User: The target is protein disulfide isomerase PDI3 from Hexamita inflata, possibly a single domain of it: MIALVVSFSQVLDVTNNLGQEIKKNKYILVNYCDTKNKFCNILKPKYDELAVQMESSQFVIAFIDCSLNKDSCKNNEVNNYPTLNLYISGKLVEEYNFGPKEVVDIKKWLQAWDGKEL

The starting design is a 94-residue minibinder: MSMVEKMISVIERVFSGEIDPEQGIKELERYFKIVEEKLKKRGKKELLKKAKKLLAYLKEMIEKIEEKLSEDEREFKKSEMVNYLVKFFKEINQ

Backbone model:
């Protein structure tokens, strides 16, 4: 018997094209992480679930591995992991702060931005 | 000891079990009242809103200390609370 459990991620990997995806997508949330960071590993399954729950929304749920592209993360002034930055129309509008990094809380925060224009 | 160091100490003592969550929340409320009064007197409306949001978040995290969390998950929660305090006080001191 062979049982293969395949998990499909709805998270867009932007490790090599962060700037392009920020400009391309009207709403994009970027999770800045390092895959060797234990806090990032704790966040990952929650972030994957967030992407599933936001699948029908306008929000692109994206991830960058800063260990594979340190310059891109430094140029975006990210100094700790995980960092969640929301971009609207190519501009950083807010870092997720002062709230739990749980699906319900991040989703509520994103929904408050839904339909806003810069 | 600075105000941010006092608040971090409360968080550390709650997570270590030295003080119970209710005592920790009361101590944080006392410290935040001092900070909020100073911000109000200086007309810092946006920072005052952030202070209230931060206190509400800290209280929520302390109230929801879960016994089933792994050591790493507890460390992440504590690290996030400390990081938000440090970030907030850096903004105040600008």
């Amino acid at each position: 018997m062979i049982a293969l459990v395949v998990s499909f991620s709805q998270v867009l990997d932007v490790t090599n094209n962060l700037g392009q995806e920020i400009k391309k997508n009207k709403y994009i949330l970027v999770n800045y992480c390092d895959t060797k960071n234990k806090f990032c590993n704790i966040l990952k399954p929650k972030y994957d679930e967030l992407a599933v729950q936001m699948e029908s929304s306008q929000f692109v749920i994206a991830f960058i591995d800063c260990s594979l592209n340190k310059d891109s993360c430094k140029n975006n002034e990210v100094n700790n992991y995980p960092t969640l930055n929301l971009y609207i129309s190519g501009k950083l509008v807010e870092e997720y702060n002062f709230g739990p990094k749980e699906v319900v809380d991040i989703k509520k925060w994103l929904q408050a931005w839904d339909g806003k224009e810069l | 000891m600075s105000m941010v160091e006092k608040m971090i100490s409360v968080i550390e003592r709650v997570f270590s079990g030295e003080i119970d969550p209710e005592q920790g929340i009361k101590e944080l409320e006392r410290y935040f009242k001092i900070v909020e009064e100073k911000l109000k007197k200086r007309g810092k409306k946006e920072l005052l809103k952030k202070a209230k949001k931060l206190l509400a978040y800290l209280k929520e995290m302390i109230e929801k200390i879960e016994e089933k969390l792994s050591e790493d998950e507890r460390e992440f929660k504590k690290s996030e609370m400390v990081n938000y305090l440090v970030k907030f006080f850096k903004e105040i001191n600008q």

How does it sit?

Reply: Binder helix 3 gathers K50, K53, L54 and Y57 around target F98, joined by F88 from helix 4. Also on helix 4, F76 lies against target F39, I42 and P82, Y84 hydrogen-bonds to target G99 and K101, and E75, E80 and K87 form salt bridges with target K38, K101 and E95, respectively. All structures and outcomes here are computed, with no experiment behind them.

User: Call the best design so far the parent. Suppose it receives K50Y, D72L and E80Q. What happens to binding?

Reply: It is predicted to weaken greatly, so the parent stays. The mutant has no reliable bound structure. Losing E80's charge pairing with target K101 may matter, but so may altering K50 beside target F98 or D72 near target I42.

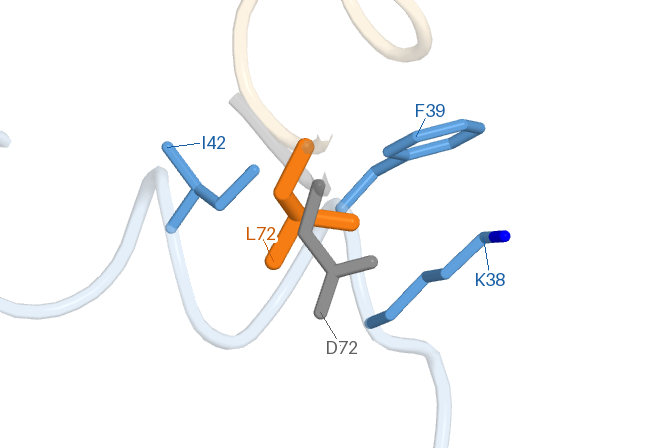
D72L near target K38, F39 and I42, with the old side chain gray, the new one orange and target residues blue. These views use one predicted model apiece and draw its polar contacts as dashes; the text follows the consensus of the predictions, so the two can differ.

User: True or false: E46K, L69V and E73M boost affinity.

Reply: False; predicted affinity stays level, and the swaps are dropped. Binder positions 46 and 69 make no lasting contact, and M73, like E73, only grazes the target.

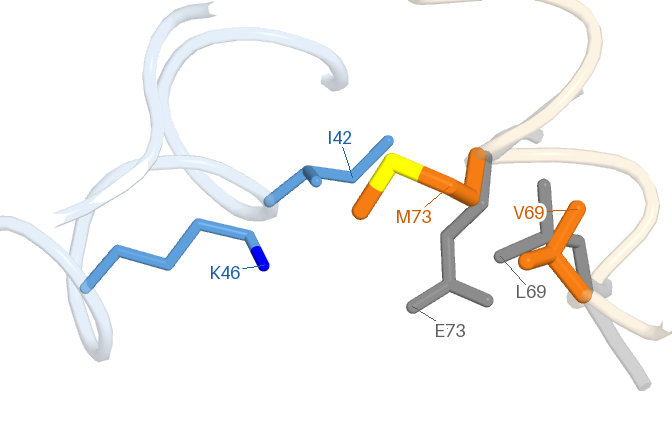
E73M and L69V, with target I42 and K46.

User: Do S79H and N83I make the association less stable?

Reply: No, it is predicted to become more stable, and this mutant becomes the parent. H79 rests against target F39 as serine did, perhaps offering a broader, ring-shaped surface. I83, like asparagine, only brushes target N80, while binder F76 gains contact with target K101. Neither swap can be credited alone.

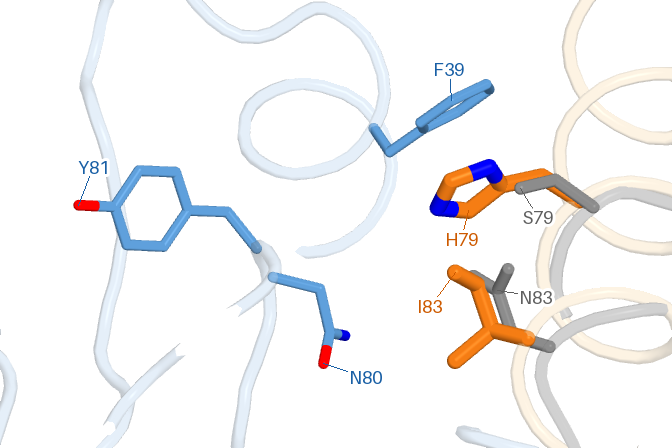
S79H and N83I, with target F39, N80 and Y81.

User: Do L54T, E60D and E80Q reduce the binder's hold?

Reply: Yes, the predicted hold drops sharply, with no dependable placement on the target, so they are discarded. Threonine offers target F98 less hydrophobic surface than leucine, and glutamine cannot form a salt bridge with target K101. E80Q has now appeared in two such mutants, though never alone.

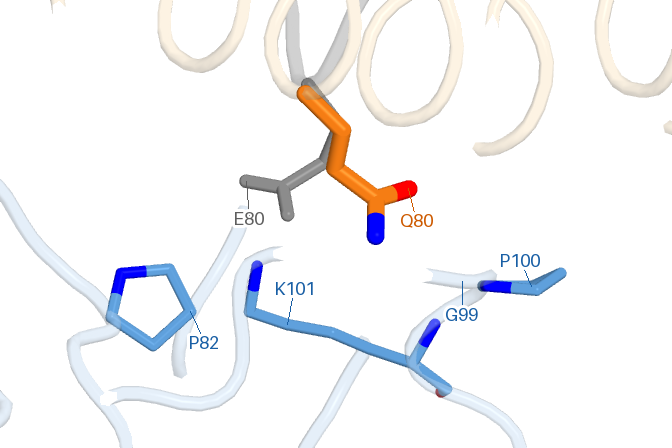
E80Q, with target P82, G99, P100 and K101.

User: What happens with Y57V, Y84F and K87Q?

Reply: Predicted binding deteriorates badly, and the parent stays. Y57 spans target F98, G99 and P100, whereas valine reaches only F98. F84 lacks the hydroxyl and loses the hydrogen bonds to target G99 and K101. Q87 still bonds to target N97 but loses the E95 salt bridge. Binder K50, K53 and L54 also leave F98.

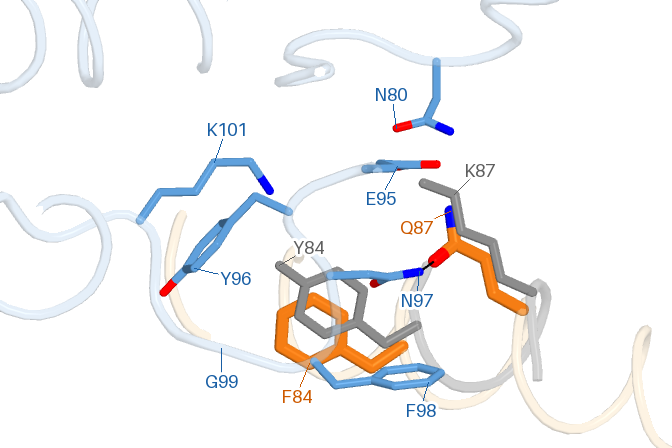
Y84F and K87Q, with target E95, N97, F98, G99 and K101.

User: Should L47V, M61E and E80N go into affinity maturation?

Reply: Yes; they are predicted to boost binding, and this mutant becomes the parent. Binder N80 replaces the salt bridge to target K101 with a hydrogen bond, so a charge there appears unnecessary. E61 has less contact with target P100 than methionine, and position 47 stays off the interface. Binder F76 gains target L43 but loses P82. Which swap helps is unresolved.

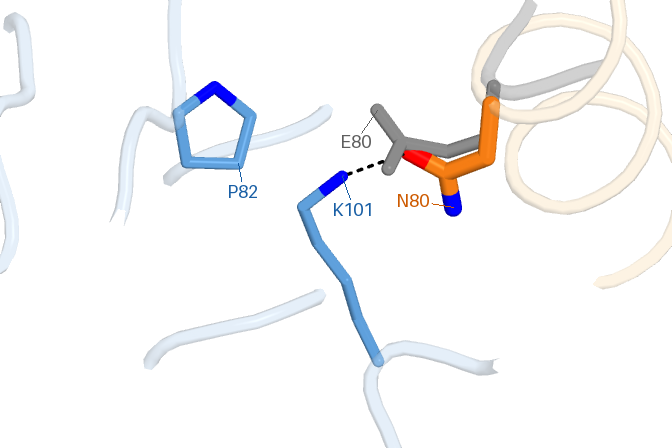
E80N, with target P82 and K101.

User: Suppose S16G and K52R are introduced. What follows?

Reply: Probably little change in predicted binding, so the parent stays. Neither position engages the target before or after.

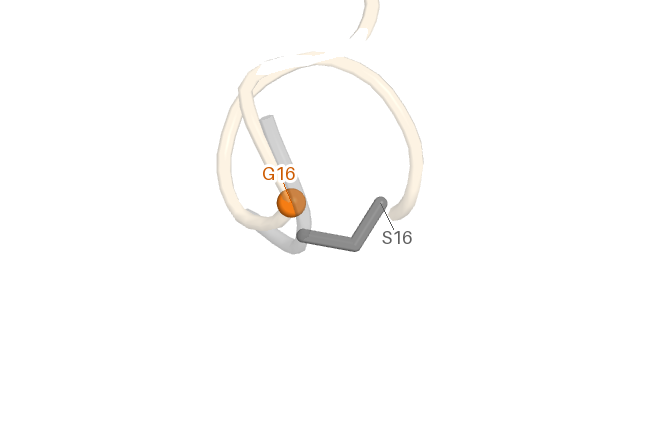
S16G, with no target residue close enough to draw.

User: True or false: I19M, K44R and E75A raise affinity.

Reply: False; predicted affinity is level, and the parent stays. The two loop swaps lie off the interface. Alanine gives up E75's salt bridge to target K38, which may be worth little because water competes for exposed charges.

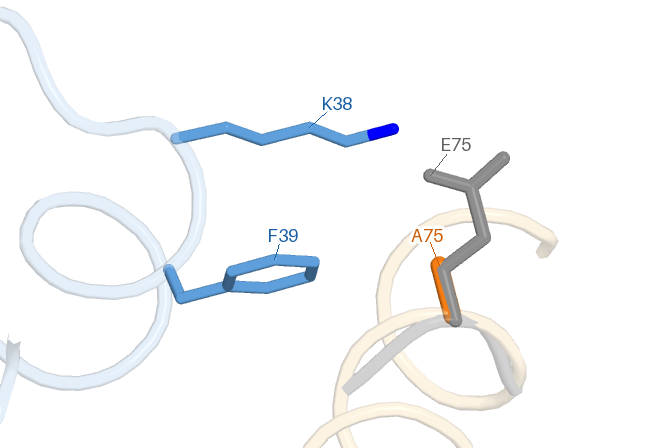
E75A, with target K38 and F39.

User: Do S9D, E22K and E75A destabilize the association?

Reply: No, predicted stability is about the same, and the parent is kept. Binder positions 9 and 22 have no target partners, and the bridge to target K38 again seems dispensable.

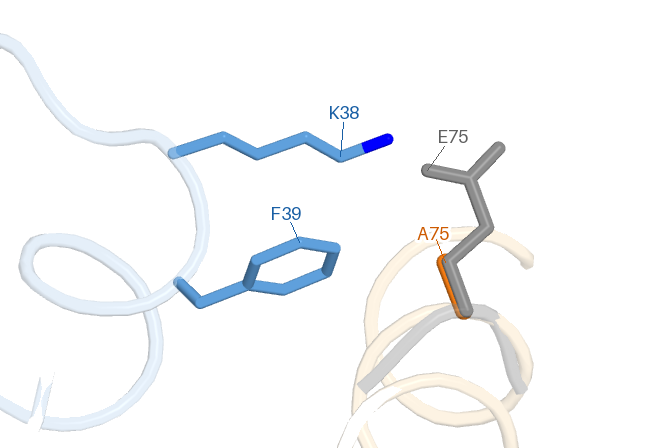
E75A beside target K38 and F39.

User: Do M7S, Q23E and E60G loosen the hold?

Reply: No, the predicted hold is about the same, so the parent remains. None of these positions keeps in touch with the target. Binder F76 regains target P82 while binder N80 stops lying against K101, with no evident net effect.

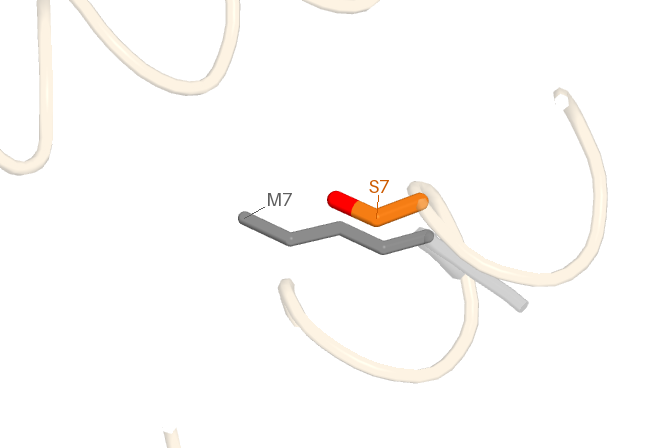
M7S, with no target residue within drawing range.

User: How does binding respond to Y57Q, D72I and I83V?

Reply: It is predicted to deteriorate greatly, and the swaps are dropped. Like valine, Q57 keeps target F98 but loses G99 and P100, suggesting that a ring covers this loop better. V83 has less contact with target N80 than isoleucine. I72 adds target K38, while binder E73 loses the salt bridge it makes with target K46 in the parent.

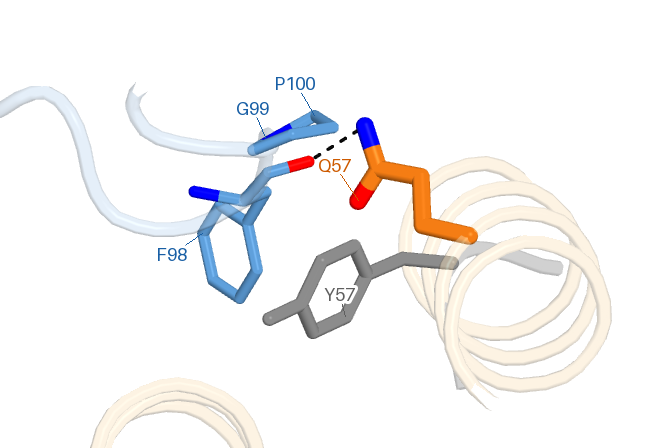
Y57Q, with target F98, G99 and P100.

User: Should E73R, I83S and K87S go into affinity maturation?

Reply: No; they are predicted to undermine binding severely. R73 turns the attraction to target K46 into a meeting of positive charges. S83 trades contact with target N80 for a backbone hydrogen bond to N97, and S87 loses the bonds to target E95 and N97. Binder K50, K53 and L54 also come away from target F98.

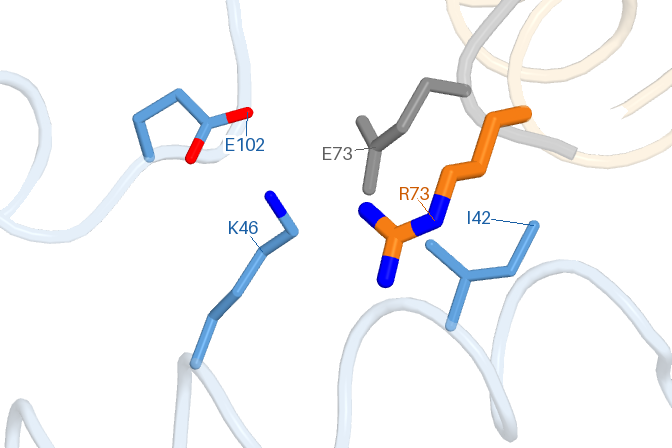
E73R, with target I42, K46 and E102.

User: Suppose the binder takes K53E, E75D and N80K. What then?

Reply: Predicted binding weakens greatly, leaving no trustworthy bound structure, so the parent stays. K80 could repel target K101, and E53 would put a shorter, acidic side chain beside target F98. E75D seems a less likely cause, since alanine is tolerated there.

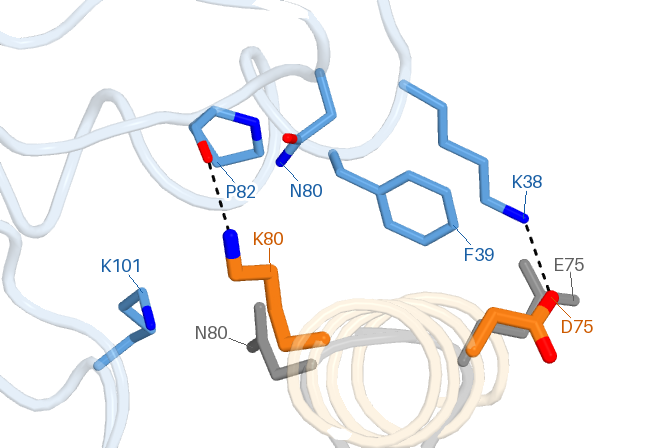
N80K and E75D, with target K38, F39 and K101.

User: True or false: Y57H, F76Y and K87H boost affinity.

Reply: False; predicted affinity falls steeply, and the parent stays. The contacts explain this poorly, since H57 keeps all of tyrosine's partners and Y76 keeps most of phenylalanine's, adding a bond to the target K101 backbone. Possible costs are H87's mere hydrogen bond to target E95, replacing a salt bridge, and binder Y84's lost bond to K101.

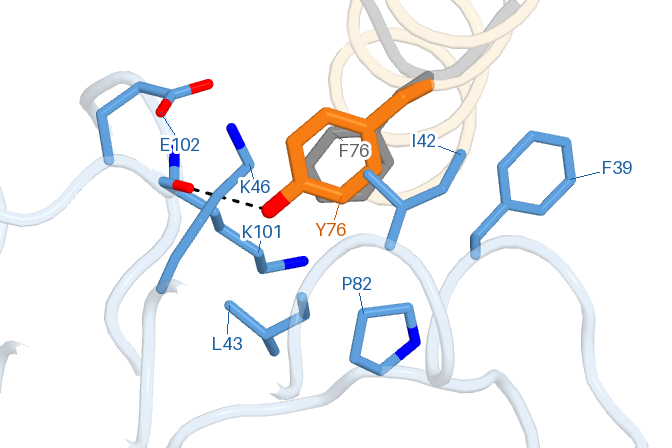
F76Y, with target F39, I42, L43, K46 and K101.

User: Do F76V and K87S make the complex less stable?

Reply: Yes, far less stable in the prediction, so both are discarded. F76 reaches target F39, I42, L43, K46 and K101, but the smaller valine touches only the first two. S87 loses target E95 and N97 altogether. Either loss could be responsible.

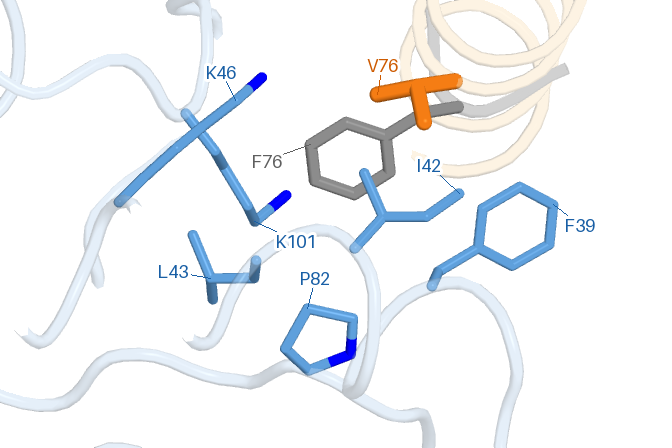
F76V, with target F39, I42, L43, K46 and K101.

User: Do K53N and H79V weaken the hold?

Reply: Yes, the predicted hold is greatly reduced, and the parent stays. N53 no longer meets target F98, perhaps because it lacks lysine's long hydrocarbon stem. V79 still touches target F39, though without a ring, and binder E73 loses its bridge to target K46.

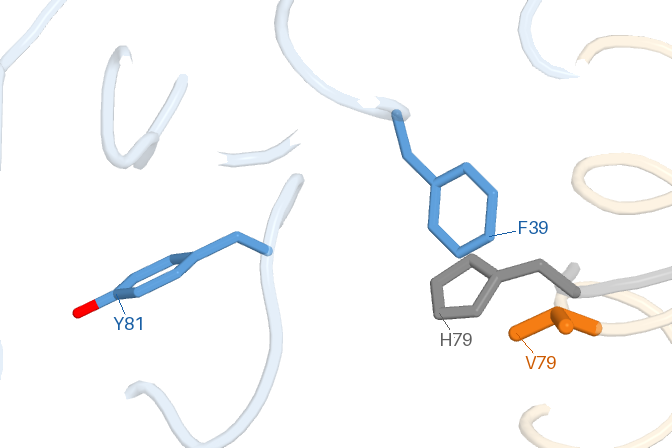
H79V, with target F39 and Y81.

User: What happens when the binder carries V10T and E75A?

Reply: Predicted binding stays level, and the parent is kept. Binder position 10 lies off the interface, and A75 only skims target K38 and F39, again giving up the salt bridge at no apparent cost.

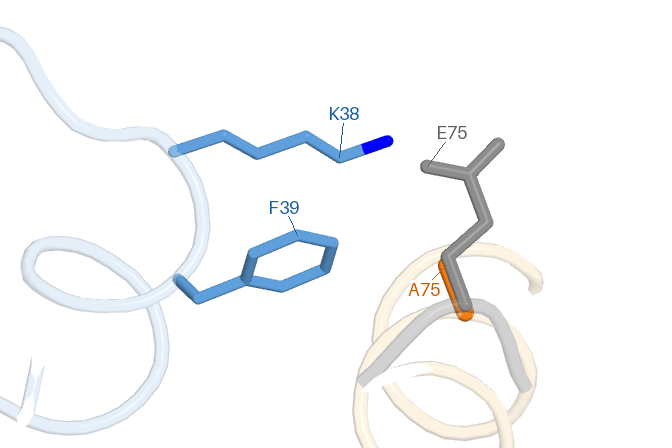
E75A, next to target K38 and F39.

User: Which design is best overall?

Reply: The one carrying L47V, M61E, S79H, E80N and N83I, which is predicted to bind far better than the start: MSMVEKMISVIERVFSGEIDPEQGIKELERYFKIVEEKLKKRGKKEVLKKAKKLLAYLKEEIEKIEEKLSEDEREFKKHNMVIYLVKFFKEINQ

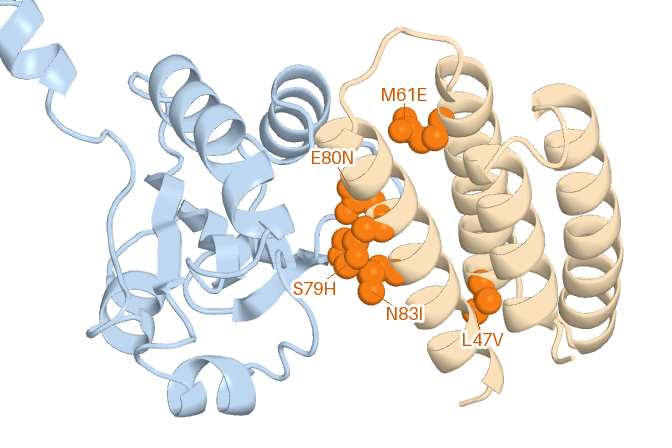
The final complex, with the target pale blue, the binder pale orange and side chains that differ from the start as orange spheres.

User: What does this target want from a binder?

Reply: The predictions favor covering two patches, though grouped swaps make each position's role an inference. Around target F98, G99 and P100, they favor tyrosines at binder 57 and 84, with K50, K53, L54 and F88 supplying hydrocarbon surface against F98. Against target F39, I42 and L43, they favor a large hydrophobic ring at binder 76, with histidine at 79.

Nearby, they favor isoleucine at binder 83 beside target N80, asparagine at binder 80 bonding to target K101, and lysine at 87 pairing with target E95. Binder E75's salt bridge seems optional, and swaps away from the interface generally change little.

They disfavor mutants that shrink 53, 54, 57 or 76, remove Y84's hydroxyl, replace K87, put glutamine at 80, or place positive charges at binder 73 or 80, facing the target's lysines.